Biochemist: Which surface of the target, 4-carboxymuconolactone decarboxylase, does this nanobody cover? Here are the two chains.

Target: MSTKPTAARDSFGAVAPKLAELSDEVLFGDVWERPQLSKRDRSLVTCAALIALGKPEQMNFHFPRAVENGVTREELIELVTHLAFYAGWPNAMSAVTKFKELFLAESESESE

Starting binder: QVQLVESGGGLVQAGGSLRLSCAASGRDYIILKLGWFRQAPGKERDIVAAIRVIIGRTYYADSVKGRFTISRDNAKNTVYLQMNSLKPEDTAVYYCNARLSKPPFGFKVSSWGQGTQVTVSS

The predicted pose of the binder on its target:
Amino acid sequence: MSTKPTAARDSFGAVAPKLAELSDEVLFGDVWERPQLSKRDRSLVTCAALIALGKPEQMNFHFPRAVENGVTREELIELVTHLAFYAGWPNAMSAVTKFKELFLAESESESE
Amino acid sequence: QVQLVESGGGLVQAGGSLRLSCAASGRDYIILKLGWFRQAPGKERDIVAAIRVIIGRTYYADSVKGRFTISRDNAKNTVYLQMNSLKPEDTAVYYCNARLSKPPFGFKVSSWGQGTQVTVSS
Repeated sequence: MSTKPTAARDSFGAVAPKLAELSDEVLFGDVWERPQLSKRDRSLVTCAALIALGKPEQMNFHFPRAVENGVTREELIELVTHLAFYAGWPNAMSAVTKFKELFLAESESESE
Repeated sequence: QVQLVESGGGLVQAGGSLRLSCAASGRDYIILKLGWFRQAPGKERDIVAAIRVIIGRTYYADSVKGRFTISRDNAKNTVYLQMNSLKPEDTAVYYCNARLSKPPFGFKVSSWGQGTQVTVSS
């Protein structure tokens, strides 16, 4: 109970309060907690959708969360490889670029 | 929301040591990077040390290499800065910083602690 999600409310609740409520209470607070799919499987499905829709900004959250949920880094790359043939090569390349940014040492942001 | 609470600052003589701690609380976010910055009087806030959480890679400013060590405790979501061989020029307010990605959109944001004073006397 004390760990209920608030990130959407904190981020954009002043602009879109109902959307933030649905994100916090329903998406993350309910759907993601339902046992019919494991958190690992939910992460694979969500990552697959983000790759297919060309949404690399949302991968900043969902690729690392998938690893926390038991998807390996190798499995994420295999997912990207697979989806190049079903969701298109540009979408797969965007996902590879994001994967490199998140998981490889050559991606540097040292000035922060 | 992520809250960062620093501790461990204080007054120490040159050559001494201090260990700074930063406890991060909050569970809605992915923490991408944790680090320490410092701001001396009349100067801009500068990076001291950082750790990229996912891969464990550390970074140190040239002025602190070999003297300072950044580490973290995964179980407690706490980052540490061990400061050895302290010099008067290390005197500053030290700030903990977290670089985060937020659901549902994955925006990268920074969160800052309130700072802890470190004073190194001659």

Structural biologist: A mostly helical face, taking in the target's N-terminal region, the stretch from E57 to R65 and the C-terminal end. Numbering is sequential along each chain, rather than following an antibody scheme. All structures and binding outcomes here are computed predictions, not measurements. Each candidate is compared with the reference, the best design up to that point.

Biochemist: Is S101D, in the binder's CDR3, harmful or helpful?

Structural biologist: Very harmful, the prediction suggests. The serine hydrogen-bonds to the backbone of target N60 and rests against N60 and F61. With aspartate, no reliable bound arrangement emerges. This snug spot probably suits a small, neutral hydroxyl better than a charged group. The starting design remains the reference.

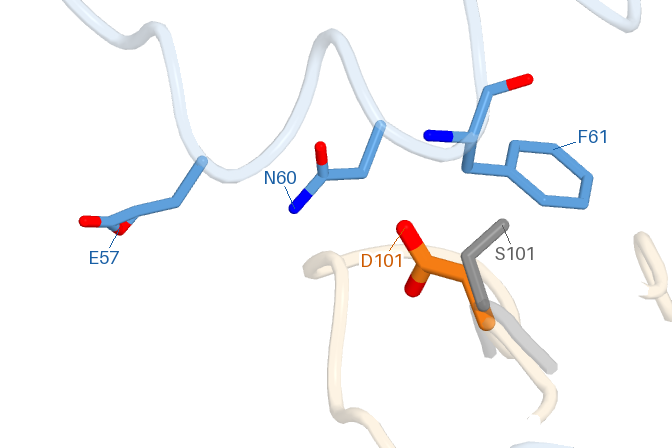
S101D near target E57, N60 and F61, with the old side chain gray, the new one orange and target residues blue. Here and below, any dashes link polar atoms that lie close in one sampled model; only those that persist from model to model count as bonds in the text.

Biochemist: Does G106L, further along CDR3, strengthen how the binder holds onto the target?

Structural biologist: No, predicted binding gets much weaker. The glycine's backbone hydrogen-bonds to target N60, whereas the leucine candidate cannot be placed with confidence. The loop may need glycine's flexibility or small size here, so glycine stays.

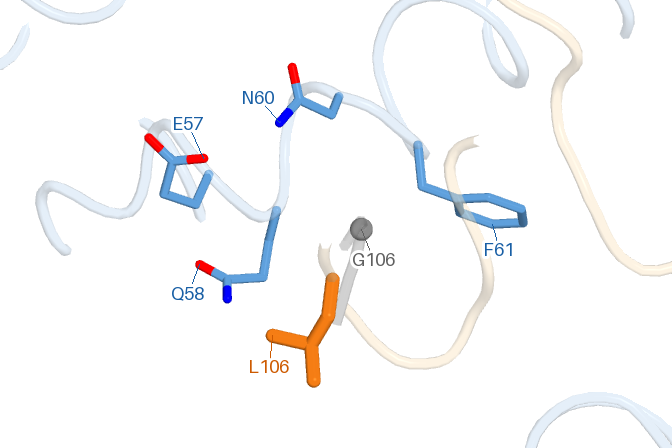
G106L beside target E57, Q58, N60 and F61.

Biochemist: Does P104L, also in CDR3, make this a better binder?

Structural biologist: Yes, it is predicted to. Proline lies against target A8, F12 and F28. Leucine keeps both aromatic rings and trades A8 for S23, so a longer, more flexible side chain may fit this site better. Despite some lost contacts elsewhere, this becomes the reference.

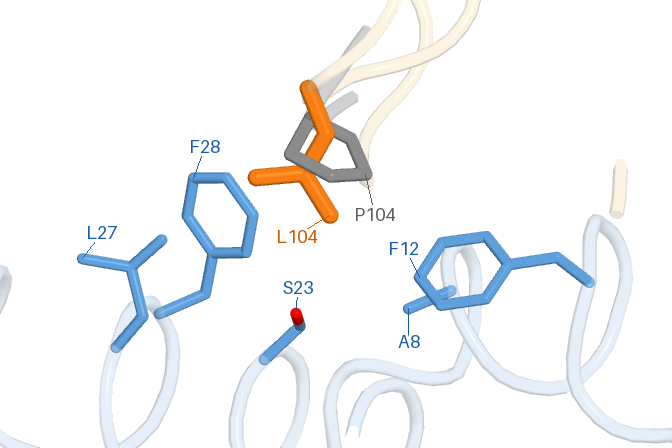
P104L among target A8, F12, S23, L27 and F28.

Biochemist: Does D28N, in CDR1, favour binding or disfavour it?

Structural biologist: Neither, going by the prediction. Aspartate touches target P5 and A7 and hydrogen-bonds to the backbone of T6. Asparagine bonds to target R65 instead. The exchange seems roughly even, and the reference stands.

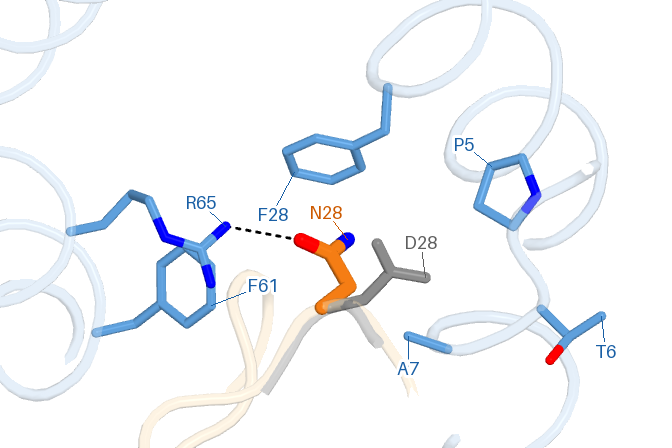
D28N with target P5, T6, A7, F28, F61 and R65.

Biochemist: Is pairing I30R in CDR1 with R99L in CDR3 harmful or helpful?

Structural biologist: Severely harmful in the model, which finds no dependable complex. Binder I30 nestles against target F61, P64 and R65, while binder R99 forms a salt bridge with target E112. The pair puts a positive charge on a largely nonpolar patch beside another arginine and removes that bridge. Either could matter, and neither replacement is kept.

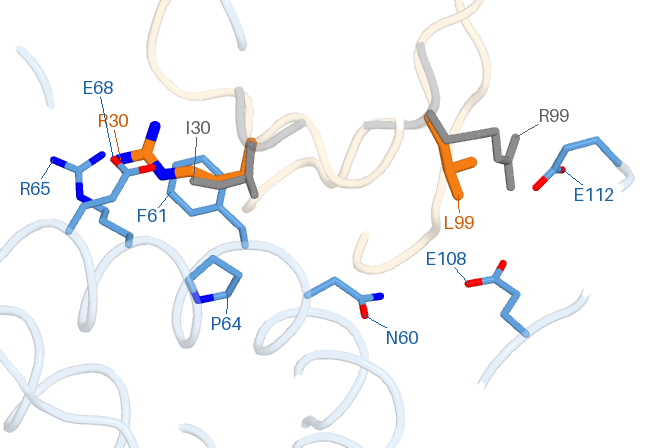
I30R and R99L with target F61, P64, R65 and E112.

Biochemist: Do L32H in CDR1 and I54L in CDR2 strengthen the hold?

Structural biologist: Yes, they strengthen predicted binding. Binder L32 only grazes target N60 and L102, but histidine settles against N60 and hydrogen-bonds to its backbone. Leucine at binder position 54 keeps isoleucine's contacts with target P64, L102 and F103, and its backbone bond to R73. The histidine's bond is a plausible explanation, though the two effects cannot be separated. Both enter the reference.

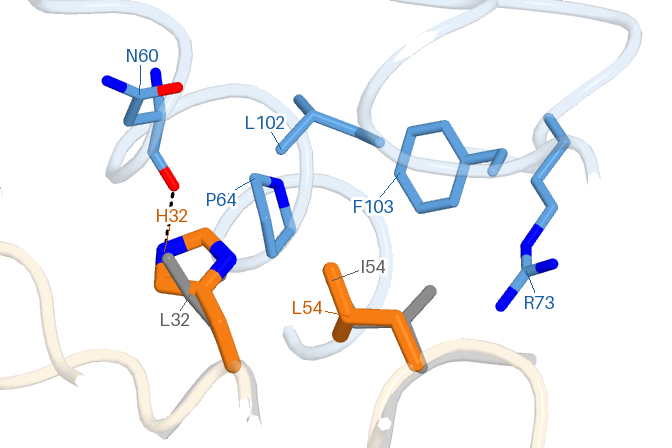
L32H and I54L with target N60, P64, R73, L102 and F103.

Biochemist: Does D28N make a better binder when combined with K102E in CDR3?

Structural biologist: Yes, according to the prediction. The aspartate by now only brushes the target, while asparagine lies against target P5, F28 and F61. Glutamate rests on target S11, where lysine makes a hydrogen bond. Binder L104 and F105 also gain backbone bonds to target Q58, suggesting a better-seated CDR3. D28N alone is neutral in an earlier background, which is not enough to credit K102E. Both are carried forward.

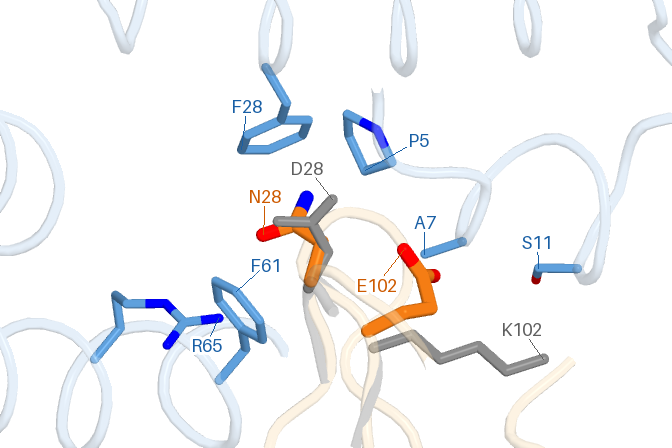
D28N and K102E with target P5, S11, F28 and F61.

Biochemist: Do N28Y, G106Q and, in CDR2, R57L together favour binding or disfavour it?

Structural biologist: They are predicted to disfavour it. Tyrosine keeps target P5 and F28 but loses F61. Leucine cannot make arginine's hydrogen bond to the backbone of target A105. Glutamine leans on target E57 without glycine's backbone bond to N60, and the bonds from binder L104 and F105 to target Q58 disappear. The blame cannot be divided, and all three are dropped.

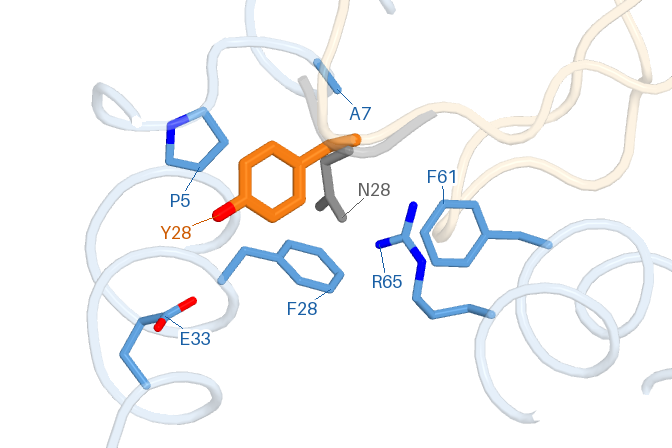
N28Y near target P5, F28 and F61.

Biochemist: And G106D on its own, harmful or helpful?

Structural biologist: Harmful, the modelling indicates. Aspartate still hydrogen-bonds to target N60, but it presses against the like-charged target E57, and binder Q1 lets go of target D10. Since uncharged leucine also fares badly here, I suspect the common problem is adding a side chain at all. Glycine is retained.

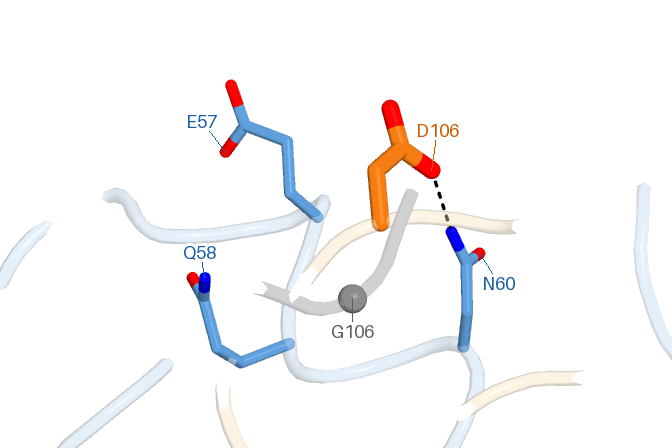
G106D beside target E57, Q58 and N60.

Biochemist: Do N28Y, L54E and E102I strengthen the hold?

Structural biologist: No, modelled binding gets far weaker. Tyrosine again misses target F61. Glutamate leaves leucine's nonpolar partners, target P64 and L102, though it touches F103 and bonds to R73 through its backbone. Isoleucine only skims target S11, where the glutamate it replaces sits closely. CDR3 also loses backbone bonds to target Q58 and H62. The damage may be shared, and the reference is unchanged.

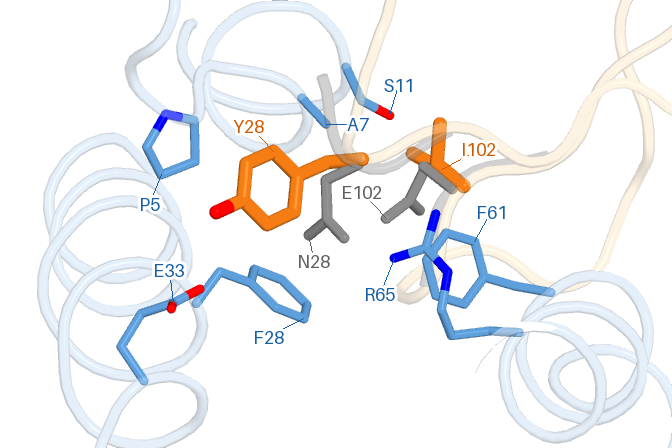
N28Y and E102I with target P5, S11, F28 and F61.

Biochemist: Does R99E make this a better binder?

Structural biologist: No, the prediction is essentially no different. In this reference, binder R99 has no lasting contact with the target, and glutamate makes none either. That probably explains why reversing the charge matters so little. Arginine stays.

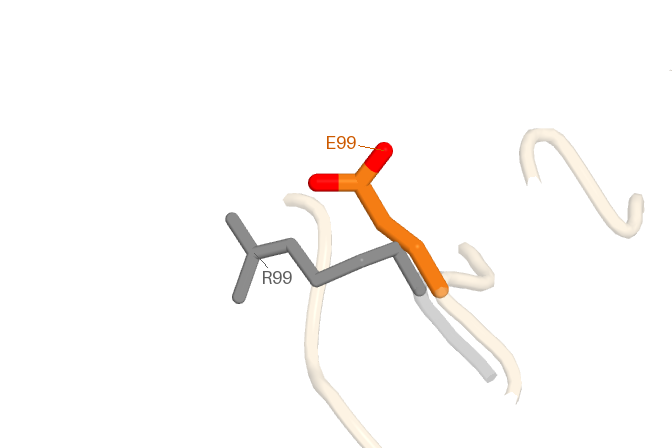
R99E, with no target residue close enough to be drawn.

Biochemist: Do Y29I and I30N in CDR1, with G106M, favour binding or disfavour it?

Structural biologist: They strongly disfavour it in the prediction, leaving no trustworthy bound structure. Binder Y29 touches target A7 and hydrogen-bonds to D10, a bond isoleucine's side chain cannot make. Asparagine offers a polar group to the patch around target F61 and P64 that I30 covers, and methionine adds bulk where glycine bonds to target N60. Any of these could be responsible, and none is adopted.

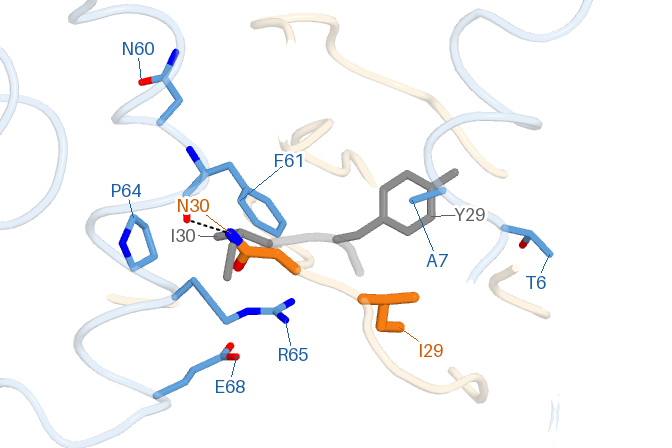
Y29I and I30N with target A7, F61, P64 and R65.

Biochemist: Is H32D with S101Q harmful or helpful?

Structural biologist: Very harmful, by the model's account. Binder H32 and S101 both hydrogen-bond to the backbone of target N60. Aspartate makes no sustained contact, and glutamine lies against target N60 and F61 without the bond. Losing both anchors is a likely cause, so the reference keeps them.

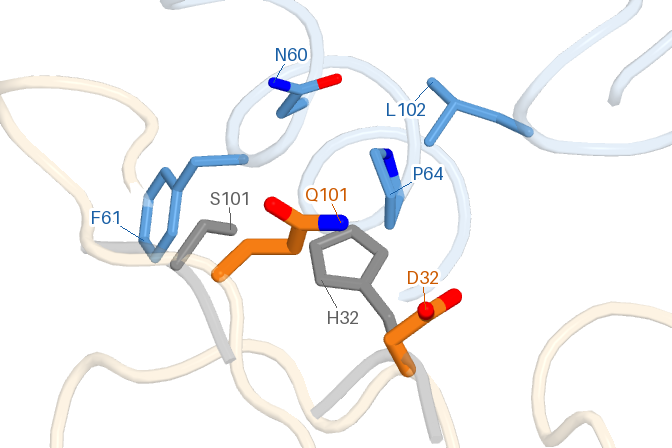
H32D and S101Q with target N60, F61, P64 and L102.

Biochemist: Do L54S and S101Y strengthen the hold?

Structural biologist: No, binding is expected to get much weaker. Serine at binder position 54 touches target F103 and makes the backbone bond to R73, but loses leucine's contacts with P64 and L102. Tyrosine reaches target N60 and L102, yet the bonds to the N60 backbone vanish from both binder positions 101 and 32. A bulky ring may crowd that site, although the two replacements cannot be judged apart. Both are set aside.

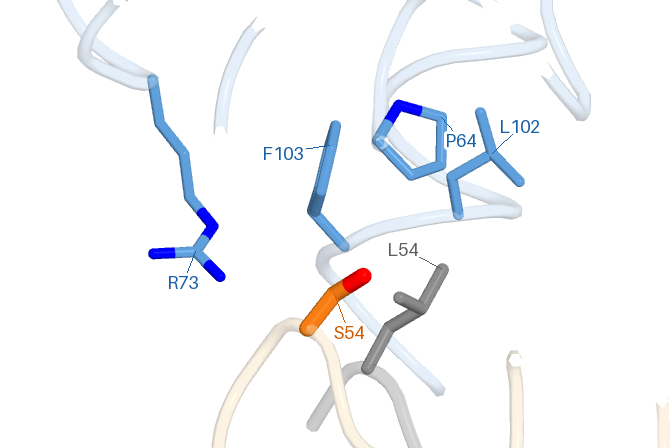
L54S with target P64, R73, L102 and F103.

Biochemist: Does K33R, in CDR1, make a better binder?

Structural biologist: No, it is predicted to be about the same. Lysine and arginine both hydrogen-bond to the backbone of target E110, so either long, positive side chain seems adequate. Binder R57 loses its bond to target A105 with little apparent cost. Lysine remains.

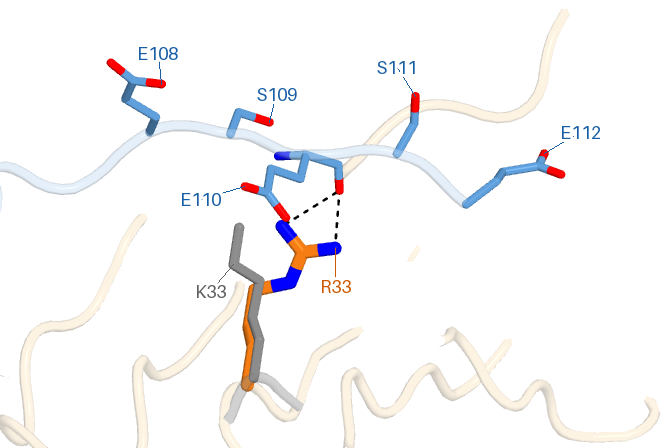
K33R beside the target's tail from E108 to E112.

Biochemist: Do L104E, V109T and S110D, all in CDR3, favour binding or disfavour it?

Structural biologist: They favour it, the prediction says. Leucine touches target F12 and F28. Glutamate gives up F28 but keeps F12 and the backbone bond to Q58, and it now touches and hydrogen-bonds to S23. Its carbon stem may suit the ring while its tip finds a polar partner. Binder positions 109 and 110 make no persistent contact before or after, though they could act indirectly, so glutamate cannot take sole credit. All three join the reference.

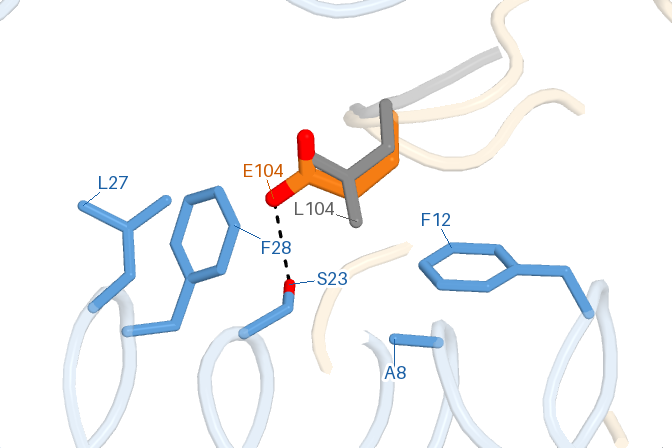
L104E among target A8, F12, S23, L27 and F28.

Biochemist: Is L54Y harmful or helpful?

Structural biologist: Neither, apparently, in the model. Tyrosine keeps leucine's contacts with target P64 and F103 and the backbone bond to R73. It loses target L102 but adds a hydrogen bond to E68, while binder R52 loses its bond to target E101. Gains and losses may cancel, and leucine stays.

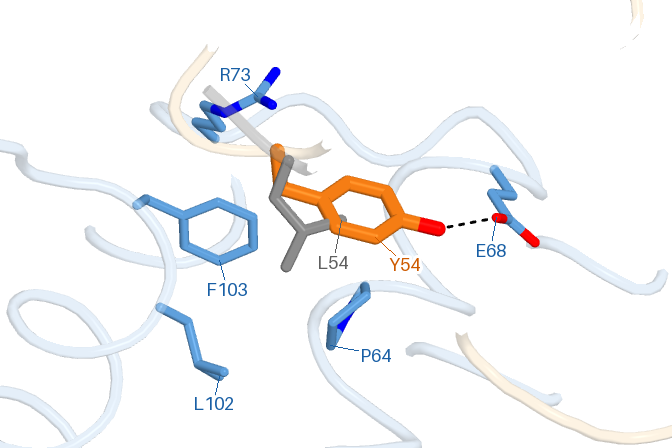
L54Y with target P64, E68, R73, L102 and F103.

Biochemist: Which design comes out best overall?

Structural biologist: The one carrying D28N, L32H, I54L, K102E, P104E, V109T and S110D. Its predicted binding is far better than the starting design's, and its interface is modelled with confidence.

Final binder: QVQLVESGGGLVQAGGSLRLSCAASGRNYIIHKLGWFRQAPGKERDIVAAIRVLIGRTYYADSVKGRFTISRDNAKNTVYLQMNSLKPEDTAVYYCNARLSEPEFGFKTDSWGQGTQVTVSS

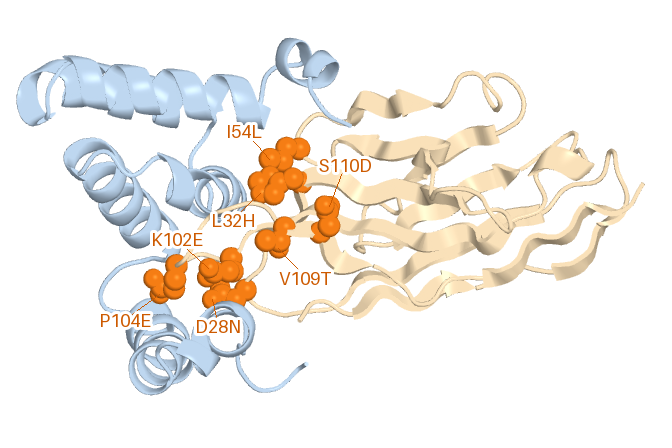
The whole final complex, with the target pale blue, the binder pale orange and side chains that differ from the start as orange spheres.

Biochemist: So what does this target want from a binder?

Structural biologist: The predictions favour a close polar fit around target N60. Binder H32 and the small S101 bond to its backbone, and G106 bonds to it through the binder's own backbone. Next door, the backbones of binder residues 104 and 105 hold target Q58.

Around that centre, they favour nonpolar cover: binder I30 on target F61 and P64, P103 on target F28 and F61, and leucine or tyrosine at position 54 on target P64 and F103. Binder position 104 does well with a longer side chain against target F12, including glutamate that bonds to S23. At the target's N-terminal end, binder N28, Y29 and E102 meet P5, D10 and S11 respectively.

The predictions argue against adding a side chain at binder position 106, or charge or bulk at 101. They also caution against small polar or charged residues at 30 and 54, and against tyrosine at 28, though that evidence comes only from combined replacements.